Design review of a minibinder against a tick MPN domain protein

The target is an MPN domain-containing protein from hard ticks (Ixodidae), and the sequence used here may be a single domain of it. Its binding site combines a largely nonpolar helical surface with a neighbouring helix and loop rich in aspartate.

Target sequence: MAGGSADVQFGVRAFSKMIMHCLKYPQNSVNGVLLADERRRAGDQASSQLHIVDSVPLFHQCLGLTPMLEVALVQIDQHCKNAGLVIAGYYQANEHLRDSAPDQIALRVADKVAENFADACLVMIDNQLVSLDCDKAPVVVYANQDGRWRERPFALAEKTLDVTSSLCRAKAYRALADFDNHLDDIRRDWCNLEINEEIARCL

Starting binder sequence: MSVEEKFAFLEELLENFPDKELREYMLRKAERYMELARESGDGEEIFKALVKMLQKILEYYDSSNYSPEEKEALEKLKKFLEENS

Predicted complex (target, then binder):
Amino acid sequence: MAGGSADVQFGVRAFSKMIMHCLKYPQNSVNGVLLADERRRAGDQASSQLHIVDSVPLFHQCLGLTPMLEVALVQIDQHCKNAGLVIAGYYQANEHLRDSAPDQIALRVADKVAENFADACLVMIDNQLVSLDCDKAPVVVYANQDGRWRERPFALAEKTLDVTSSLCRAKAYRALADFDNHLDDIRRDWCNLEINEEIARCL
Amino acid sequence: MSVEEKFAFLEELLENFPDKELREYMLRKAERYMELARESGDGEEIFKALVKMLQKILEYYDSSNYSPEEKEALEKLKKFLEENS
């Protein structure tokens, strides 16, 4: 067996929406949650690989506001129950980080996710490496092992970097909504269905 | 009260909210909803939507360590939100 086999795989939708979130707010810290397909995980435990199928952009203002995070998680959890999904991870990009080590906000939220999903992943995005070219994934992925977050191998689904670069060059990130945007007008949802269709058309 | 008067009174109550960071966040949202109300013929429905959103936020807010004055300010806000939900 070759070393470096991936513990986590990101689908195109999940990865591209994380990167677009960063590009929409390049002067801000941003965060969000990562979703996995509950049925796929339950039915194919032999692989033990975590498949992240979607991401939900949350905040670009005041990432550490607990009440707003709770409101978001409740709504997203309800969506997940209806769609056969589960909240399986958390991502964060900090505006000023020079290394990708998780900060205290990231660890607190990741711990909350892990309480409900033991295989949770934490993704730290290096905002300084995010670019329209998207030549490589500007992320470090962690898993909780015995109460500590430790780096783990990851992979991207086929075409992920190319589709992400294409979407970013087309400025698709301008239309991406996060939960902060939803709270500005609750008639607008946070599901990004039009973006999801655009991503599907690139596959 | 007119919709504009309801917004103004709500903003006044929010100004007395003890947690500065959450206070400023809620005030920004209230201002955004007031703009939506001015652009729309549905000002009452937009105001009620803001009220429901603030009630949800406050459900998850921990005020257990507040002074009596801070608790009074919070209770005035919660009462207004209930009356207008």

On the target, Leu65, Pro67, Met68 and Val71 form one side of the site, with Gln61 nearby. The other side runs from Asp180 to Arg187 and includes the nonpolar Leu183 and Ile186. The 85-residue binder faces this surface with its second and third helices.

All structures and outcomes described here come from computation, not measurement. Each trial is compared with the parent, meaning the best design up to that point, and every edit is to the binder.

Trial 1 makes R28Y in helix 2, and the modelled interface deteriorates. Arg28 hydrogen-bonds to target Gln61, whereas the tyrosine only rests against it. The polar link appears to be worth more than this packing, even with a new contact between binder Ile57 and target Pro67.

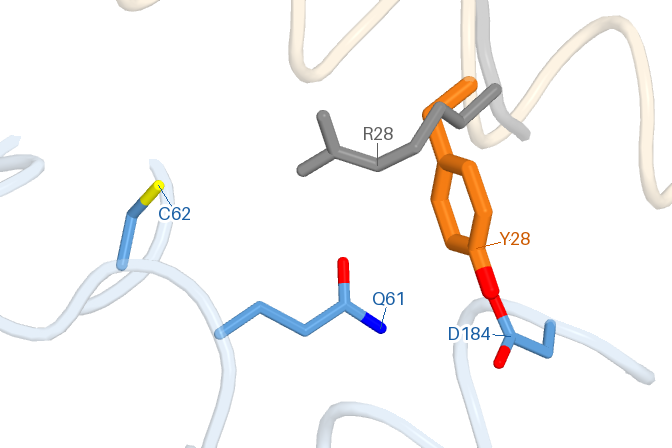
R28Y is shown near target Gln61, Cys62 and Asp184, with the old side chain in gray, the new one in orange and target residues in blue. Here and below, any dashes link polar atoms that lie close in one sampled model; the description keeps to bonds found in a majority of the models.

With Y25S in trial 2, the modelled interface deteriorates. Tyr25, on helix 2, spans the site, lying against target Leu65, Met68 and Leu183 and hydrogen-bonding to Asp180. Serine only grazes Leu65 and Met68, and is probably too short to bridge the two sides. Binder Glu21 also loses target Leu65, and binder Lys29 loses its bond to the Asp180 backbone.

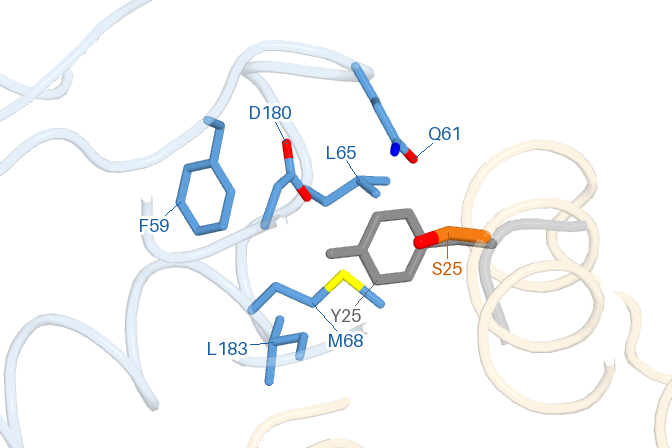
Y25S is shown among target Leu65, Met68, Asp180 and Leu183.

Trial 3 introduces L22F in helix 2, which improves the modelled interface. Leucine contacts target Met68, while phenylalanine covers both Met68 and Pro67, and binder Met26 now meets Met68 as well. The broader ring seems to suit this nonpolar patch. L22F is carried forward.

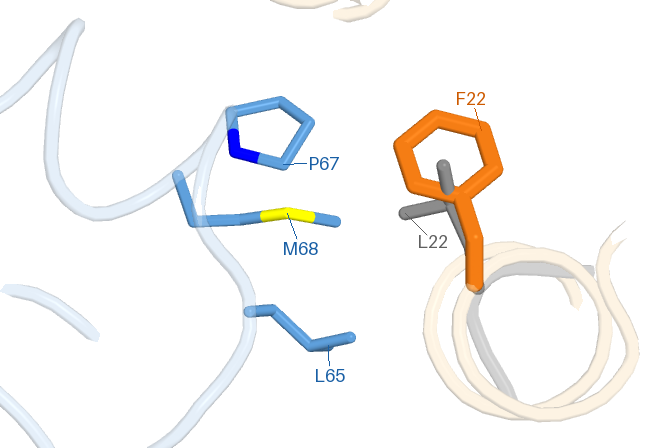
L22F is shown beside target Leu65, Pro67 and Met68.

In trial 4 the edit is Y61H, and the modelled interface deteriorates. Tyr61, in the loop after helix 3, sits against target Pro67, which histidine hardly reaches. Proline packs well against aromatic faces, and the smaller, more polar ring probably offers it less surface.

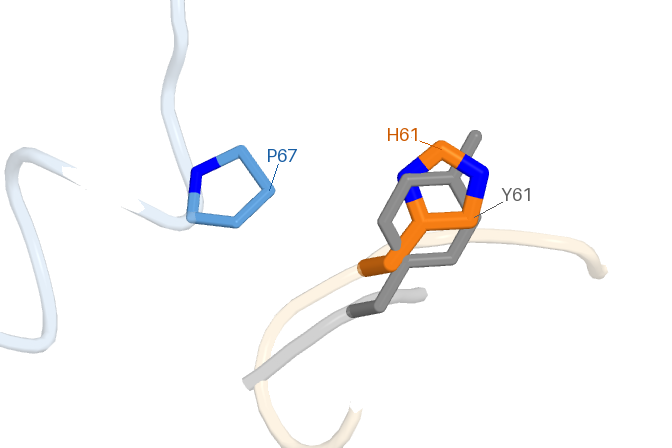
Y61H is shown next to target Pro67.

K52Y, in trial 5, improves the modelled interface. Lys52 on helix 3 only brushes target Ile186, but tyrosine settles against it. An aromatic face is plausibly a better partner for this hydrophobic loop residue than a flexible, charged chain. K52Y joins L22F in the parent.

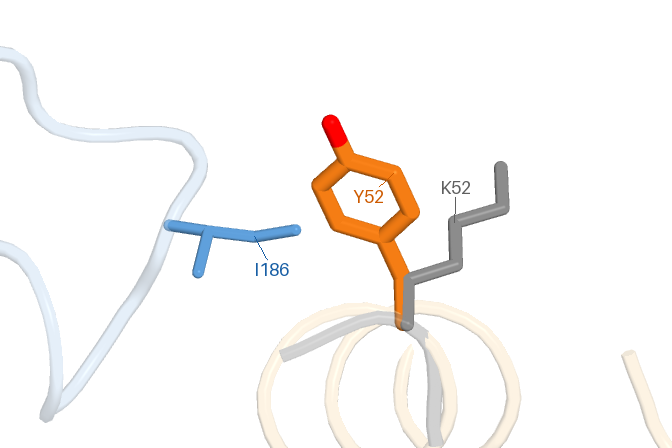
K52Y is shown beside target Ile186.

Trial 6 combines Y33A/I46F, and the modelled interface deteriorates sharply. Tyr33 on helix 2 hydrogen-bonds to the target backbone at Leu183 and Ile186 and lies along Asp184 and Asp185; alanine keeps no stable contact. On helix 3, Phe46 leans on target Arg187, which isoleucine scarcely reaches. Losing the tyrosine is the likelier cause, although this trial cannot separate the edits.

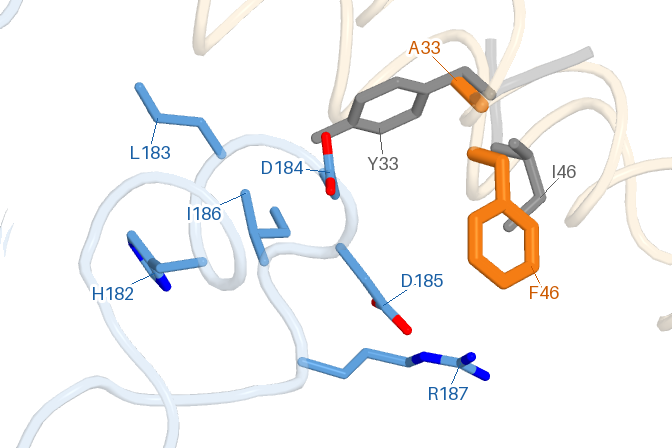
Y33A/I46F is shown with the target stretch from His182 to Arg187.

Trial 7 places M53Y in helix 3, with a large deterioration of the modelled interface. Methionine nestles against target Leu183 and Ile186. Tyrosine keeps both, reaches Val71 and hydrogen-bonds to Gln75 and His182. However, binder Tyr33 loses its contact with target Asp185 and its bond to the Ile186 backbone. The rigid ring may disturb neighbouring packing more than its new contacts can repay.

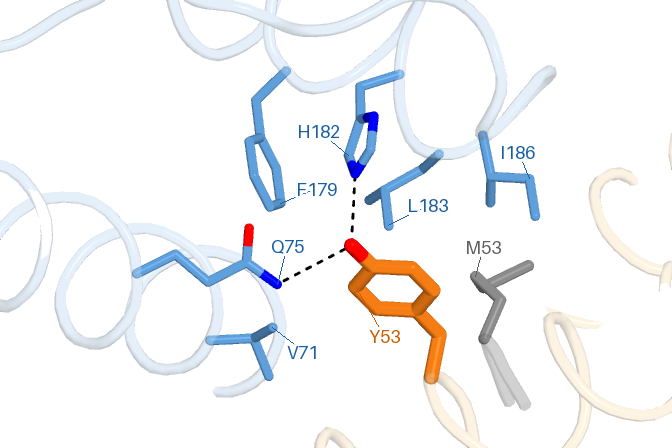
M53Y is shown among target Val71, Gln75, His182, Leu183 and Ile186.

With A30L/K56I in trial 8, the modelled interface improves. Position 30 on helix 2 has no lasting target contact as either residue, so any effect there may arise within the binder. On helix 3, Ile56 packs against target Val71, where lysine makes only a glancing contact. That nonpolar pairing is a plausible explanation, but neither edit is tested alone. Both are carried forward.

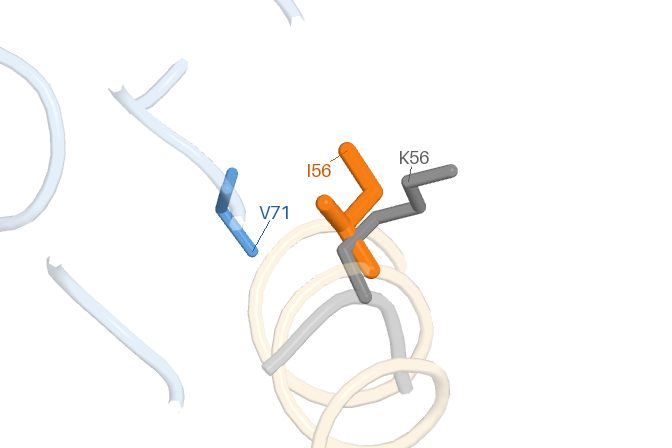
K56I is shown next to target Val71.

Trial 9 pairs Y25L/Y52Q, and the modelled interface deteriorates severely. In the parent, Tyr25 touches target Leu65, Met68 and Leu183 and bonds to Asp180, while Tyr52 covers Ile186. The variant cannot be placed reliably on the target, so its contacts are unknown. The result fits the earlier preference for tyrosine at each position, without showing which loss matters more.

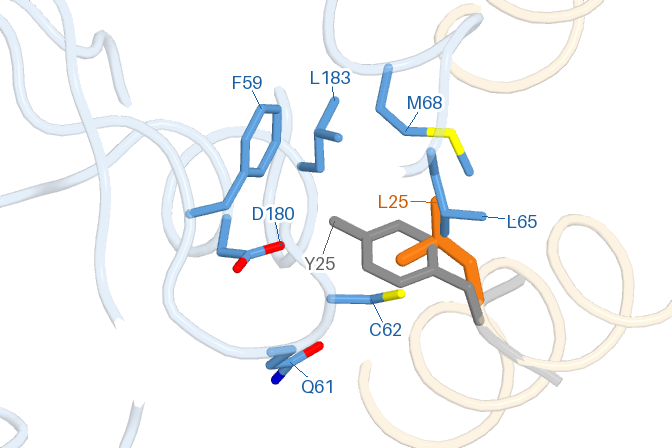
Y25L, laid onto the parent's pose, is shown with target Leu65, Met68, Asp180 and Leu183.

Trial 10 tests I46F alone, and the modelled interface deteriorates. Phenylalanine again turns a marginal contact with target Arg187 into a fuller one, so the contacts do not explain the result. The drop is smaller than in trial 6, which suggests that Y33A adds harm there, although the parents differ.

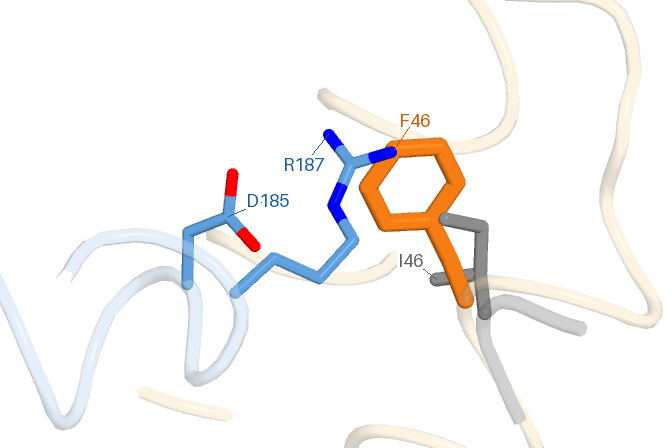
I46F is shown near target Asp185 and Arg187.

For L50W/I57M in trial 11, the deterioration of the modelled interface is large. Both positions lie on helix 3, where Leu50 has no persistent target contact and Ile57 fits against target Met68, Val71 and Leu183. No dependable binding pose emerges for the variant. Tryptophan might crowd the binder's own fold, or methionine might fit the target less well, and the two possibilities remain unresolved.

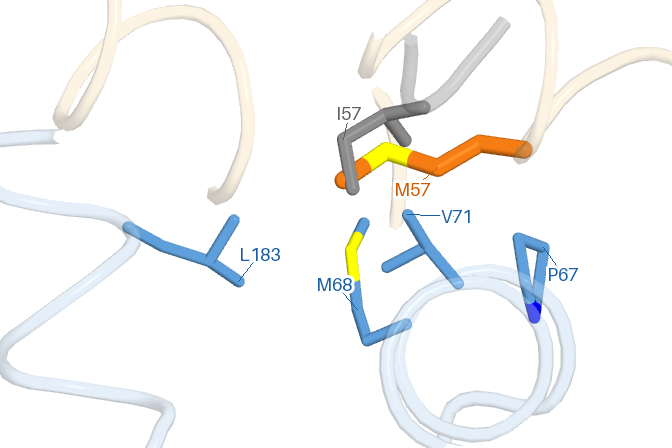
I57M is shown with target Pro67, Met68, Val71 and Leu183.

Trial 12 brings together Y33A/M53Y, and the modelled interface deteriorates greatly. Ala33 gives up the hydrogen bonds to the target backbone and only skims Asp184. Tyr53 spreads from target Leu183 and Ile186 onto Val71, Gln75, Phe179 and His182, bonding to the histidine. Binder Glu21 and Ala49 gain contacts, but Phe22, Tyr52 and Ile57 lose target Pro67, Ile186 and Leu183, respectively. Removing the ring at position 33 evidently does not rescue a ring at position 53.

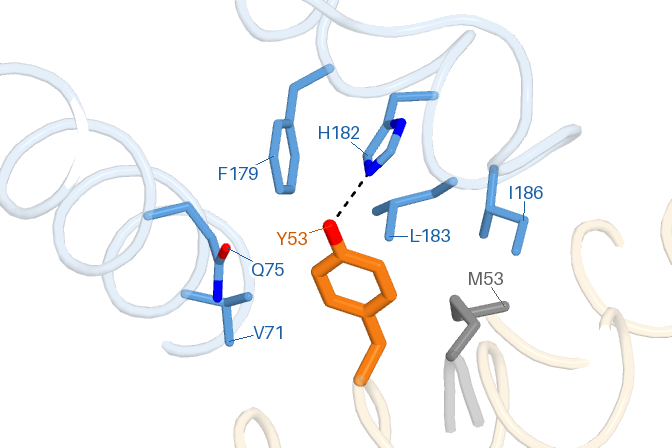
M53Y is shown surrounded by target Val71, Gln75, Phe179, His182, Leu183 and Ile186.

Y60F, in trial 13, leaves the modelled interface essentially unchanged. Phenylalanine at this helix 3 position keeps the tyrosine's contacts with target Glu70, Val71 and Val74 and adds Pro67. The ring seems to do the work, with little help from the hydroxyl. The parent retains Tyr60.

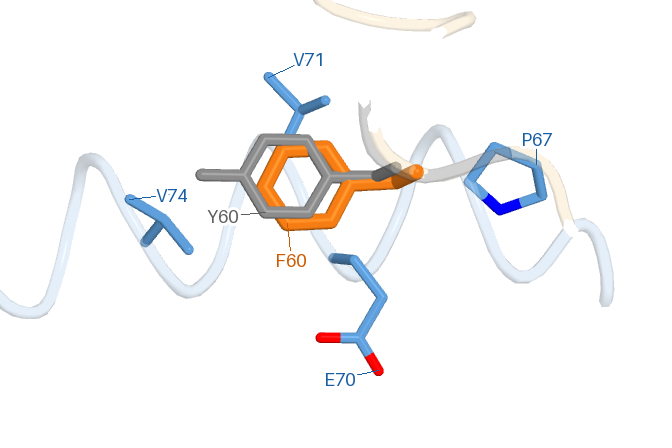
Y60F is shown beside target Pro67, Glu70, Val71 and Val74.

Trial 14 makes M53F, and the modelled interface deteriorates steeply. Phenylalanine contacts target Leu183 and Ile186 as methionine does, yet binder Tyr33 loses its packing against Leu183 and Asp185. Since the penalty appears with or without a hydroxyl, the bulk or rigidity of the ring is the likely problem.

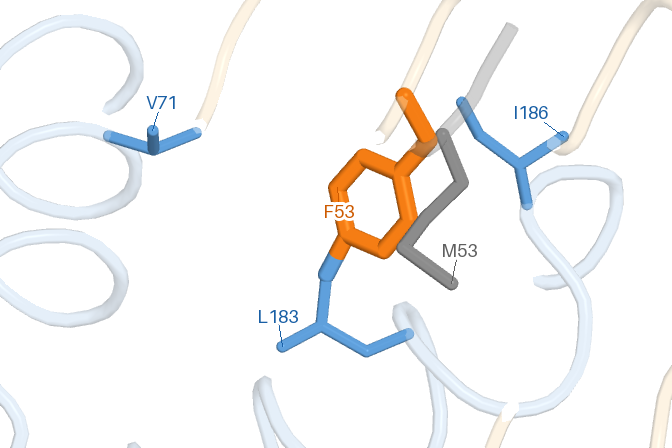
M53F is shown with target Val71, Leu183 and Ile186.

With L36S/M53Y in trial 15, the modelled interface deteriorates by a wide margin. Leu36 on helix 2 rests on target Asp185, whereas serine only grazes Arg187. Tyr53 again bonds to target Gln75 and His182, and binder Tyr33 again loses Asp185 and its bond to the Ile186 backbone. Binder Tyr25 and Ala49 gain contacts, while Lys29 loses a hydrogen bond to target Gln61. M53Y is already very costly alone, so the share due to L36S is unclear.

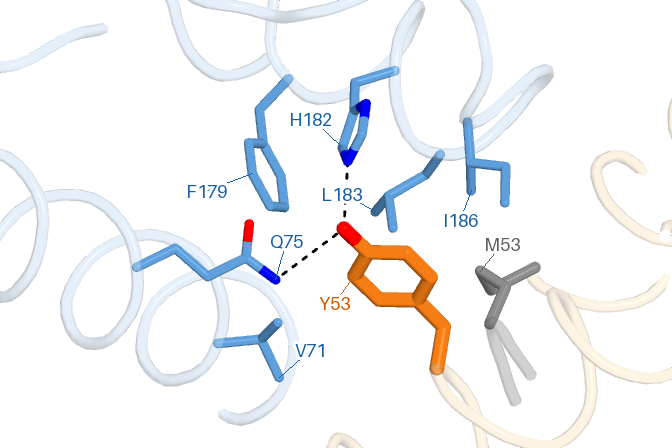
M53Y is shown near target Val71, Gln75, His182, Leu183 and Ile186.

The best design overall comes from trial 8 and carries L22F/A30L/K52Y/K56I. Its modelled interface is greatly improved over the start and is predicted with confidence.

Final binder sequence: MSVEEKFAFLEELLENFPDKEFREYMLRKLERYMELARESGDGEEIFKALVYMLQIILEYYDSSNYSPEEKEALEKLKKFLEENS

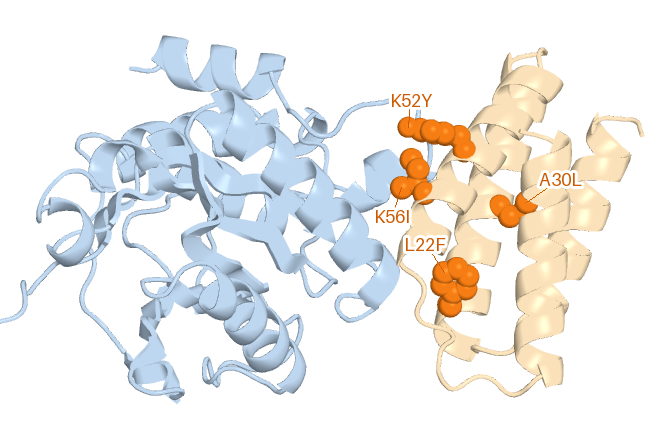
The final complex is shown with the target in pale blue, the binder in pale orange and the L22F/A30L/K52Y/K56I side chains as orange spheres.

The predictions favor a binder that covers target Pro67, Met68, Val71, Leu183 and Ile186 with nonpolar surface. On the binder, that means phenylalanine at 22, tyrosine at 52 and 61, either ring at 60, and flexible methionine at 53. Isoleucines at 56 and 57 complete the patch, though each is edited only as part of a pair. Polar anchors accompany this packing: binder Tyr25 bonds to target Asp180, Tyr33 bonds to the backbone of Leu183 and Ile186, and Lys29, which is never varied, forms salt bridges with Asp180 and Asp184.

The predictions disfavor aromatic rings at binder position 53, smaller replacements for Tyr25, Tyr61 and probably Tyr33, tyrosine in place of Arg28, phenylalanine at 46, and the L50W/I57M pair. Extra contacts do not by themselves raise predicted affinity, and they look most useful when they extend hydrophobic coverage while leaving the existing anchors in place.